# Designing a nanobody against a fern cyanovirin-N domain protein

The target is a cyanovirin-N domain-containing protein from Ceratopteris richardii: MTQVTTRNVIAAAAFLFLMAVSNADADCNFAETCKDIQLEGPGLVAVCKTKDGYDALAFIDLDLEIGNKDGQLVYPGTGFSLSCSRIELIDGHVLSAYCTKNFRFESSTSTIDLNNCFQNYNGKLLPCSGSVENAAE

The starting binder is a 118-residue nanobody: QVQLVESGGGLVQAGGSLRLSCAASGSPYSIENWGWYRQAPGKERELVAAILYYFNVTYYADSVKGRFTISRDNAKNTVYLQMNSLKPEDTAVYYCAADMPSSPNDYWGQGTQVTVSS

Predicted complex (target, then binder):
């Protein structure tokens, strides 16, 4: 049935470790295998280890993944940099920004741990779907 | 099929300069993201420099900052590595790599030898 590869086949007891397109063993926590992590505008740039063991430059545009909901950084979302300022990265994986509130014309500092949002998949930064929705709230 | 060909390697004395080129053929579009890697005998392959289309971001390994400059010419589908103030420890085979939108894997050149004599 699922003969994707011997490496990628994940079978449980009679059933079900079907292959997602992304590796079923993938965890979020991109910072565990990435270094030199920095922001370039709203983009996250890092040097991430590939499965073959060498370092690759990886990038993900946070404006496609992170939003501002009433002064709070949220994932999933979009466009946070349009209404947030003082954007910085703490400890290589916590995004911090000063974000406007929609209904009060006020702003607040908000943080979101990008380790709950992204994975390093073979030297590329990608969303991690399971943790993403939970971490954003 | 996309093919990457490096050129510009050779033998140079310490303190000298070399310019590496890597040209892509067989791609129907401009390559957006490029990297230069090197591997010396007995060492792991290391990322030396990279250039991304996004915000024209460049990356340099600490060992080459201020001495090496990556640049690209999109019209020629070519990336360059200008290497100045070369040191014997820069001796390695240099590889270019390209990230293609249509492929899950990077494309690699065959490598060009750079030898820096003391």
């Amino acid at each position: 049935m699922t003969q994707v590869t011997t490496r990628n086949v994940i079978a449980a007891a009679a059933f079900l470790f079907l292959m997602a397109v992304s590796n079923a063993d993938a965890d979020c926590n991109f910072a565990e295998t990435c270094k030199d992590i920095q922001l370039e505008g709203p983009g996250l740039v890092a040097v991430c280890k590939t499965k073959d063991g060498y370092d690759a430059l990886a990038f993900i545009d946070l404006d496609l993944e992170i939003g501002n909901k009433d002064g709070q950084l949220v994932y999933p979302g979009t466009g946070f940099s349009l209404s947030c300022s003082r954007i910085e990265l703490i400890d290589g994986h916590v995004l911090s920004a000063y974000c406007t509130k929609n209904f009060r014309f006020e702003s607040s500092t908000s943080t979101i741990d990008l380790n709950n949002c992204f994975q390093n998949y073979n030297g590329k930064l990608l969303p991690c779907s399971g943790s993403v929705e939970n971490a954003a709230e | 099929q996309v093919q990457l060909v490096e050129s510009g390697g050779g033998l140079v004395q310490a303190g000298g300069s070399l310019r590496l080129s890597c040209a892509a053929s067989g791609s129907p579009y401009s390559i957006e993201n490029w990297g230069w890697y090197r591997q010396a005998p007995g060492k792991e392959r290391e990322l030396v420099a990279a250039i991304l289309y996004y915000f024209n971001v460049t990356y340099y390994a600490d060992s080459v900052k201020g001495r090496f400059t990556i640049s690209r010419d999109n019209a020629k589908n070519t990336v360059y590595l200008q290497m100045n103030s070369l040191k014997p420890e820069d001796t390695a085979v240099y590889y270019c790599a390209a990230d293609m939108p249509s492929s899950p894997n990077d494309y690699w050149g065959q490598g060009t030898q750079v030898t820096v004599s003391s």

The site lies mostly on target strands, where hydrophobic Val45, Val47, Leu57 and Phe59 are joined by charged residues such as Glu40 and Lys124. The binder meets it with its CDR2 and CDR3 loops and part of its framework. Numbering runs sequentially along each chain, without an antibody scheme. All structures and outcomes here are computed predictions, not measurements.

Each variant is built on and compared with the current lead, initially the starting binder.

## CDR2 and CDR3 against the target strands

With L52N/Y59F, does the binder become less sticky toward the target? Yes, it is predicted to be less sticky. The binder's new Phe59 still rests on target Val47 and Leu57, but lacks the hydroxyl for a hydrogen bond to target Asp36. Binder Asn52 keeps the leucine's contact with target Phe59 but loses Leu57. Either loss could matter.

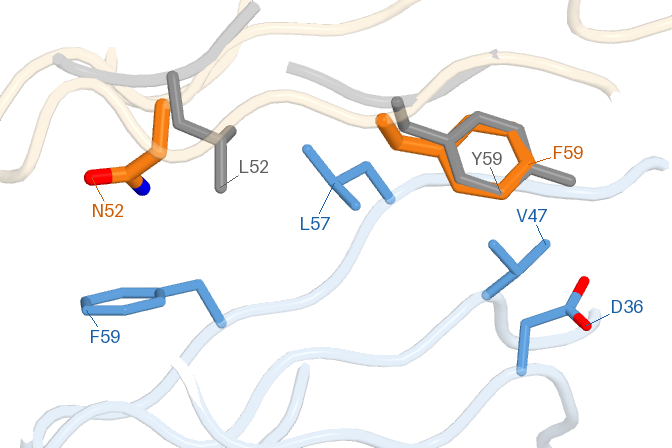
Y59F/L52N near target Asp36, Val47, Leu57 and Phe59, with old side chains gray, new ones orange and target residues blue. The close-ups each come from a single predicted structure, whose polar contacts are dashed; only those that persist from model to model count as bonds in the text.

Could L52V/Y59S/P104Y give the binder a tighter hold? No, the modelled hold is far looser, and no reliable bound arrangement emerges. Shortening binder Leu52 and Tyr59 plausibly uncovers target Leu57, which both contact in the current lead.

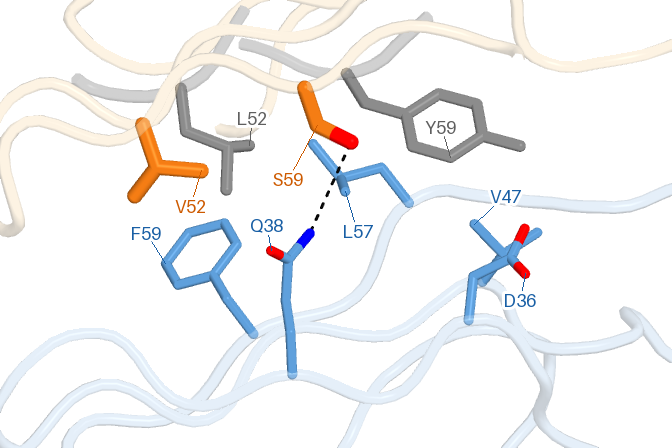
Y59S/L52V near target Asp36, Val47, Leu57 and Phe59.

Does A50L/Y54F/F55L weaken binding? Yes, predicted binding weakens. The binder shifts, with its residue 50 staying on target Leu57. Its Phe54 loses the tyrosine's contacts with target Phe59 and Asp61, while its residue 55 moves from target Pro42 to Phe59. A new salt bridge and hydrogen bond to target Lys124 apparently do not compensate.

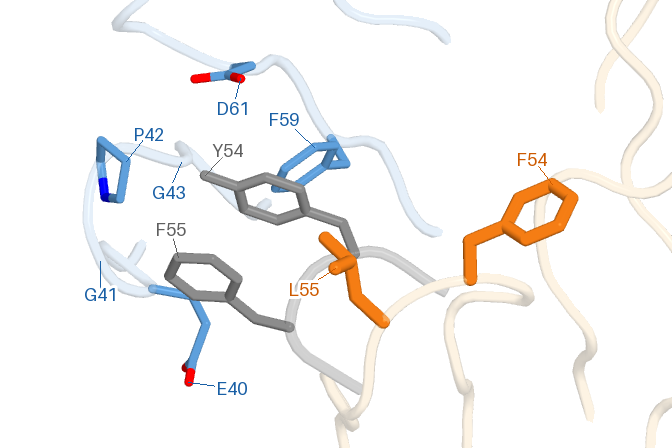
F55L/Y54F near target Pro42, Phe59 and Asp61.

Would L52I/Y59I/D106E bind any differently from the current lead? Yes, far more weakly in the model, which cannot place the binder with confidence. Isoleucine is hydrophobic, but supplies neither the ring nor the hydroxyl of binder Tyr59, so greasiness alone may be insufficient there.

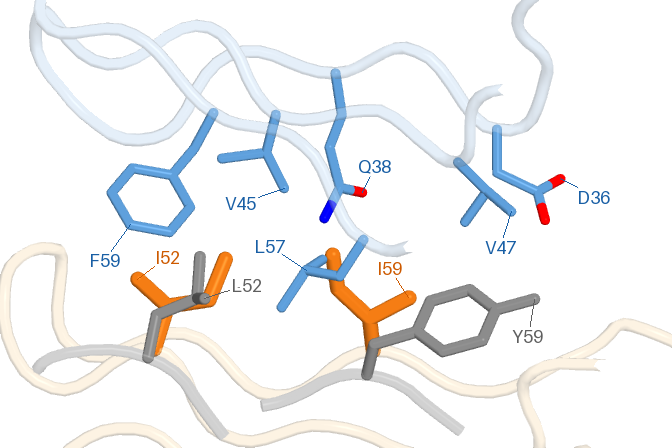
Y59I/L52I near target Asp36, Val47, Leu57 and Phe59.

In the computational model, does Y54N/V57L/D99N tighten or loosen the complex? It loosens it. The binder shifts, though its Leu57 still meets target Glu40 and Val45, and its Asn54 keeps target Phe59 while losing Asp61. Neutralizing binder Asp99 removes the salt bridge to target Lys124, a likely part of the cost.

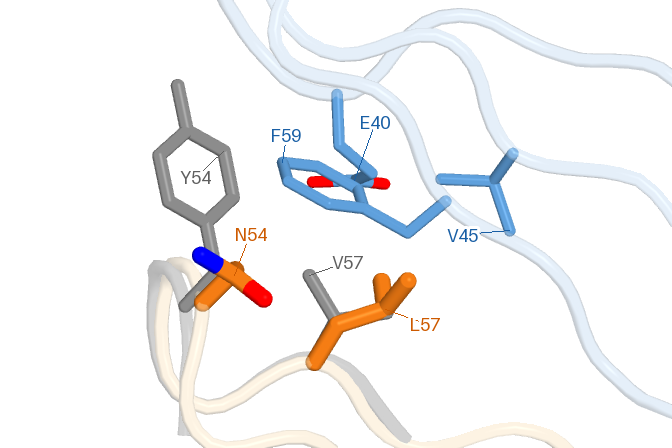
V57L/Y54N near target Glu40, Val45 and Phe59, with the old binder laid onto the new pose.

Does A50S/Y59R make the binder less sticky? Yes, the prediction is much less sticky, with no dependable placement on the target. Binder Ala50 and Tyr59 both lie against target Leu57 in the current lead, and this hydrophobic spot may be a poor home for more polar replacements.

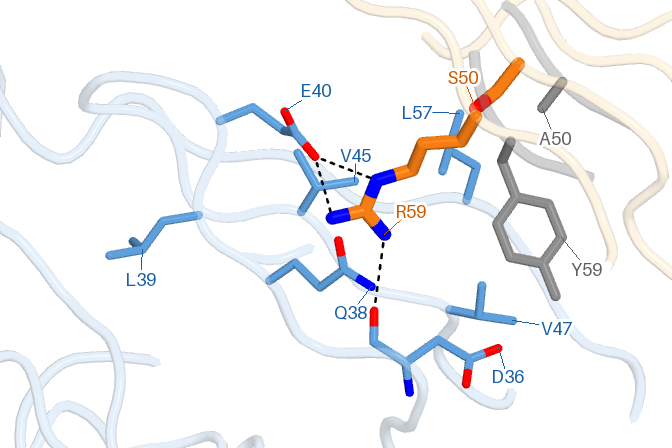
Y59R/A50S near target Asp36, Val47 and Leu57.

Could L52W/D99E/D106Y tighten the binder's hold? No, a looser hold is expected. Binder Trp52 retains target Leu57 and Phe59, and binder Glu99 preserves the salt bridge. Binder Tyr106 even adds contact with target Ala56 and hydrogen bonds to the backbone of target Leu57 and Gly123. Binder Phe55 leaves target Pro42, but the contacts do not readily explain the result.

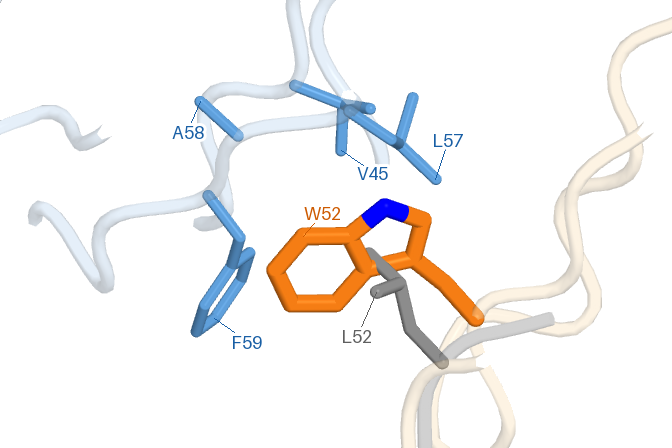
L52W near target Val45, Leu57 and Phe59.

Does Y54D/V57A/Y59R weaken binding? Yes, computed binding falls sharply, and the binder's position becomes uncertain. Two interface tyrosines disappear, and alanine offers less surface than binder Val57 presents to target Glu40 and Val45. Lost packing is a reasonable guess.

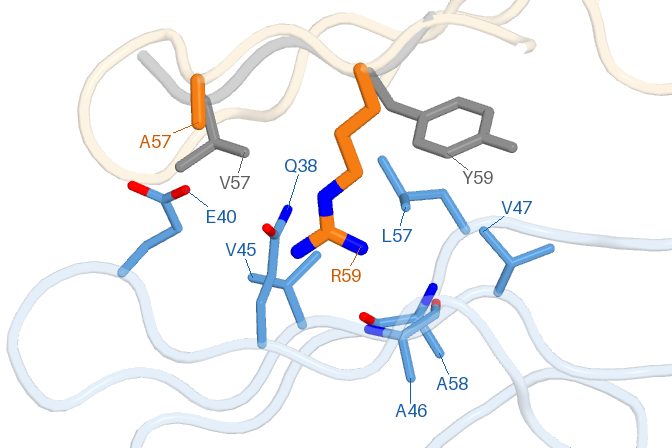
Y59R/V57A near target Glu40, Val45, Val47 and Leu57, with the variant laid onto the earlier pose.

Would Y54R/V57I/Y59P change how well the nanobody binds? Yes, it is predicted to bind far more weakly, without a trustworthy docked structure. Proline cannot reproduce the reach of binder Tyr59 toward target Asp36 and may also distort the backbone, although the other swaps could contribute.

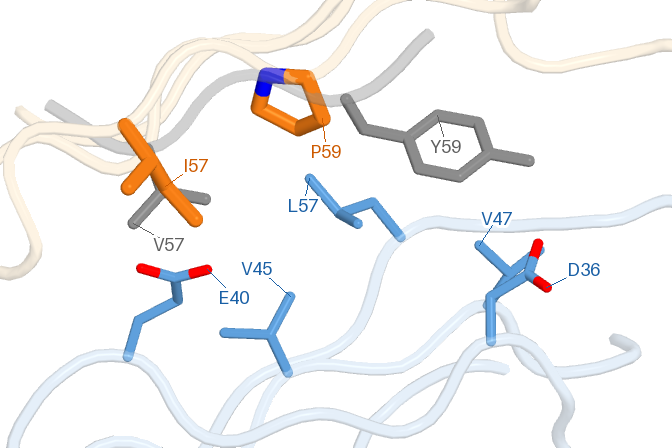
Y59P/V57I near target Asp36, Val45, Val47 and Leu57.

Does F55V/Y59N/P104A tighten or loosen the modelled complex? It loosens it greatly. Binder Asn59 keeps target Leu57 but loses Asp36 and Val47, and binder Leu47 also parts from that valine. Binder Val55 trades target Pro42 for Phe59, and binder Ala104 picks up target Tyr121, seemingly too little to offset those losses.

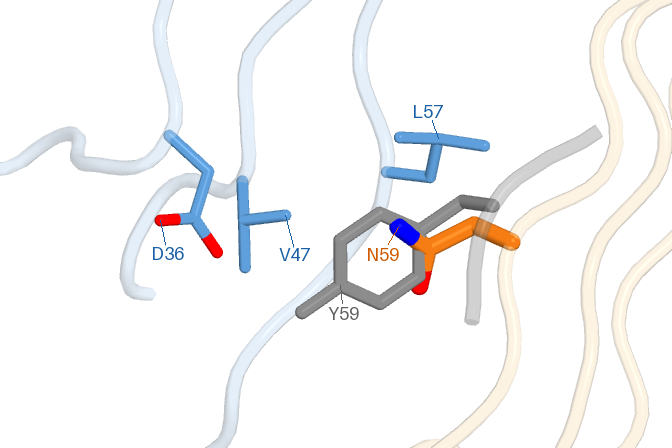
Y59N near target Asp36, Val47 and Leu57.

## The CDR loops around target Val45 and Leu57

With A50V/V57R/Y59N, does the binder become less sticky? Yes, much less so in the prediction, which settles on no convincing complex. Losing binder Tyr59 may again matter. Binder Arg57 could in principle pair with target Glu40, but would also bring charge beside hydrophobic target Val45.

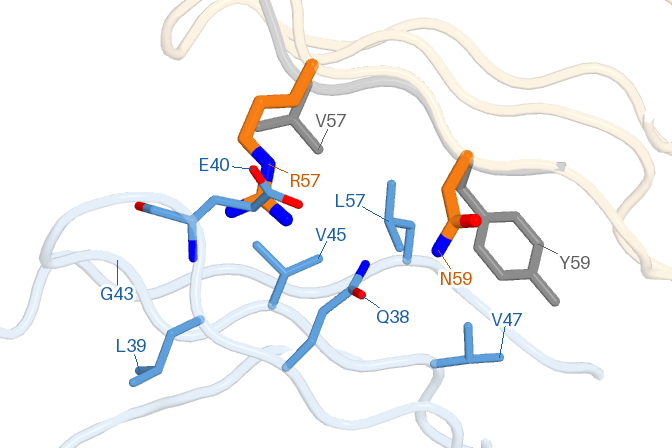
Y59N/V57R near target Glu40, Val45, Val47 and Leu57, with the variant laid onto the earlier pose.

Could N33W/V57F give the binder a tighter hold? Yes, the predicted hold is tighter, and this variant becomes the current lead. In CDR1, Asn33 has no consistent partner, whereas Trp33 lies against target Leu57 and hydrogen-bonds to its backbone. Binder Phe57 keeps the valine's contacts with target Glu40 and Val45 and adds Gln38.

Nearby, binder Ala50 and Leu52 ease away from target Leu57, and Leu52 gains target Val45. Both new aromatic side chains plausibly cover the strands more fully, but their contributions cannot be separated.

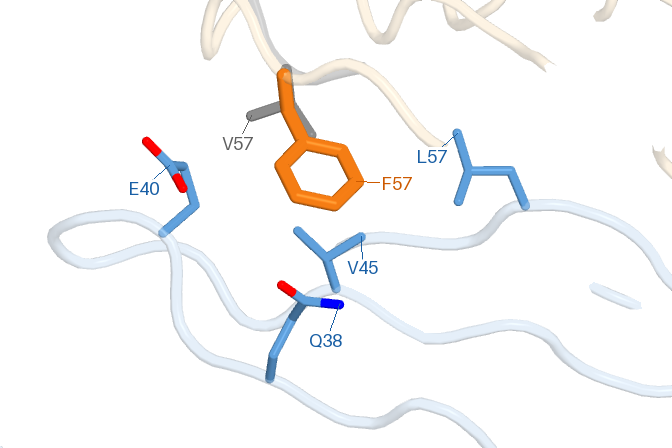
V57F near target Gln38, Glu40 and Val45.

Does A50P/L52E/S103T weaken binding? Yes, by a large predicted margin. Binder Glu52 keeps target Phe59 but loses Val45, putting a charge where leucine meets hydrophobic surface. Binder Pro50 contacts target Leu57 but may strain its own strand, and binder Phe55 loses target Gly43 and Asp61. Binder residue 103 has no regular partner in either form.

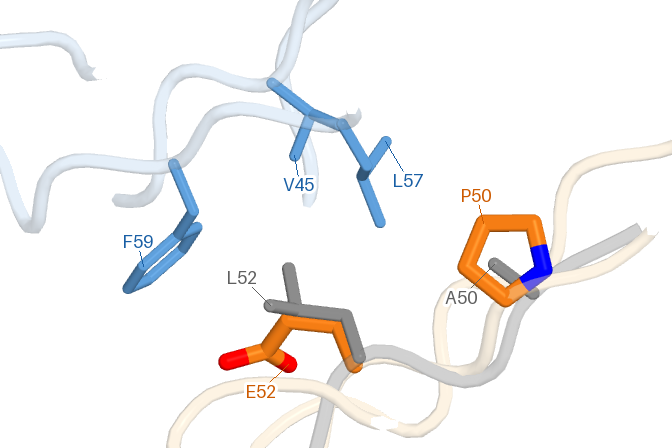
L52E/A50P near target Val45, Leu57 and Phe59.

## The central patch and its polar rim

Would Y54S/F55I/P104E bind any differently from the current lead? Yes, more strongly in the model, so all three swaps carry forward. Binder residue 54 only grazes target Phe59 before and after. Binder Ile55 keeps target Glu40 and Phe59 while giving up Gly43 and Asp61. Unlike the proline, binder Glu104 brushes target Tyr121 and Asn122. These contacts leave the gain largely unexplained.

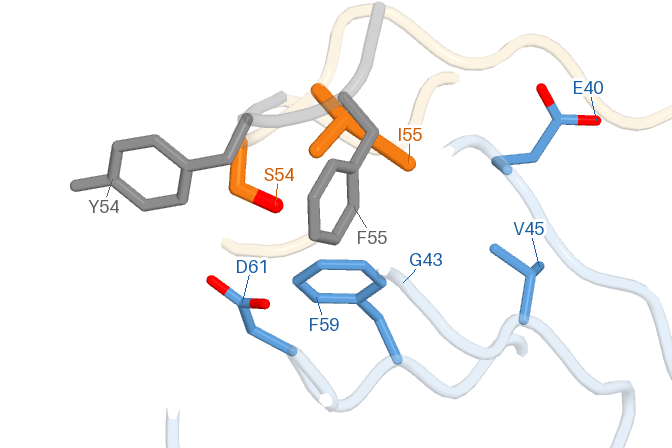
F55I/Y54S near target Glu40, Gly43, Phe59 and Asp61.

In the model, does A50I/S54Y/F57N tighten or loosen the complex? It loosens it severely, leaving the bound geometry in doubt. Asparagine probably cannot replace the broad contact of binder Phe57 with target Gln38, Glu40 and Val45, and isoleucine may crowd binder position 50.

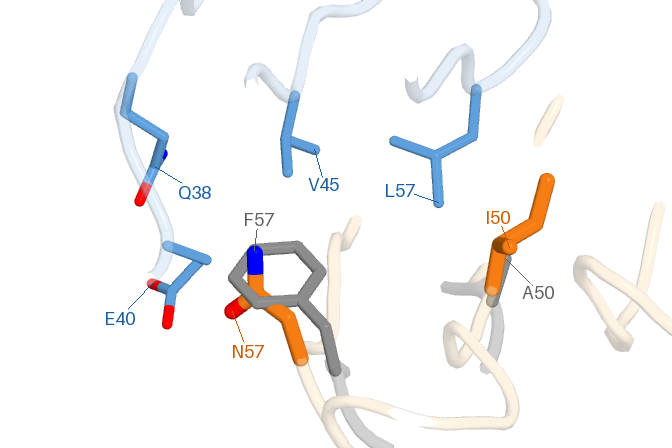
F57N/A50I near target Gln38, Glu40, Val45 and Leu57.

Is the binder less sticky with W33M/F57Y/Y59R? Yes, it is expected to be far less sticky. Binder Met33 loses the hydrogen bond to the target Leu57 backbone, and binder Tyr57 trades target Gln38 for Leu57. Binder Arg59 forms a salt bridge with target Asp36 but leaves Leu57. In the framework, Tyr37 and Leu47 lose target Asp55 and Val47, respectively. Charge pairing apparently cannot make up for the lost fit.

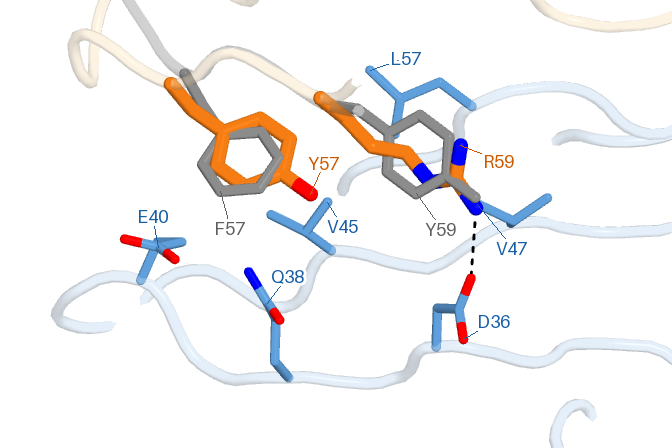
F57Y/Y59R near target Asp36, Gln38, Val47 and Leu57.

Could P28V/W34T/N105D give a tighter hold? Yes, the computed hold is tighter, making this the current lead. Binder residues 28 and 34 have no lasting target contact before or after. Binder Asp105 replaces an unengaged asparagine and comes near target Asp52, a normally unfavorable meeting of like charges. Binder Ala50 regains target Leu57, perhaps through a change in loop shape, but direct contacts offer no clear explanation.

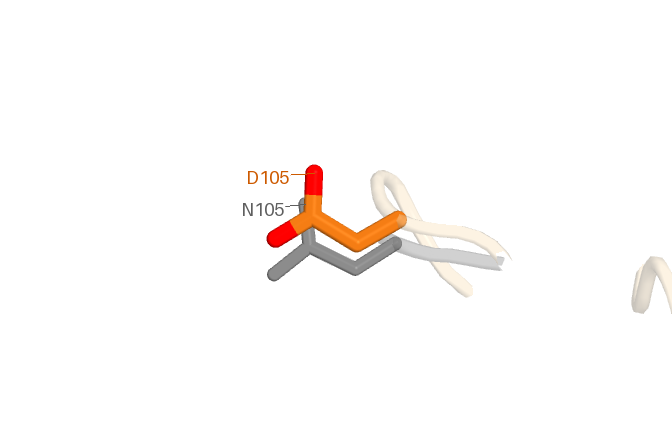
N105D, with no target residue close enough to be drawn.

## The whole interface

The best design overall carries P28V/N33W/W34T/Y54S/F55I/V57F/P104E/N105D and is predicted to bind far better than the starting binder, with a confidently modelled interface.

Its sequence is: QVQLVESGGGLVQAGGSLRLSCAASGSVYSIEWTGWYRQAPGKERELVAAILYSINFTYYADSVKGRFTISRDNAKNTVYLQMNSLKPEDTAVYYCAADMPSSEDDYWGQGTQVTVSS

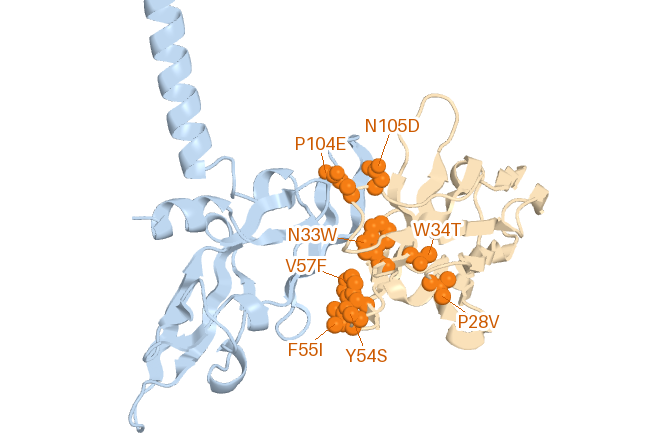
The final complex, with the target pale blue, the binder pale orange and side chains that differ from the start as orange spheres.

The predictions favor aromatic side chains across the target strands. Binder Tyr59 covers target Val47 and Leu57 while hydrogen-bonding to Asp36. Binder Trp33 engages target Leu57 through packing and a hydrogen bond, and binder Phe57 spans target Gln38, Glu40 and Val45. Around them, the binder's small Ala50 and aliphatic Leu52 and Ile55 meet target Leu57 and Phe59. Framework Tyr37 and Trp108 rest on target Tyr54, and framework Leu47 on target Val47.

At the rim, the favored design has an acidic CDR3. Its Asp99 pairs with target Lys124, its Glu104 pairs with target Lys51 and hydrogen-bonds to Tyr121, and its Asp106 hydrogen-bonds to target Tyr54.

The predictions discourage replacing binder Tyr59, Leu52 or Asp99, enlarging Ala50, or putting small or polar side chains at binder position 57. Because every variant combines swaps, these are trends rather than isolated effects. They favor keeping the hydrophobic patch covered and its hydrogen bonds intact, with charge pairs at the edge.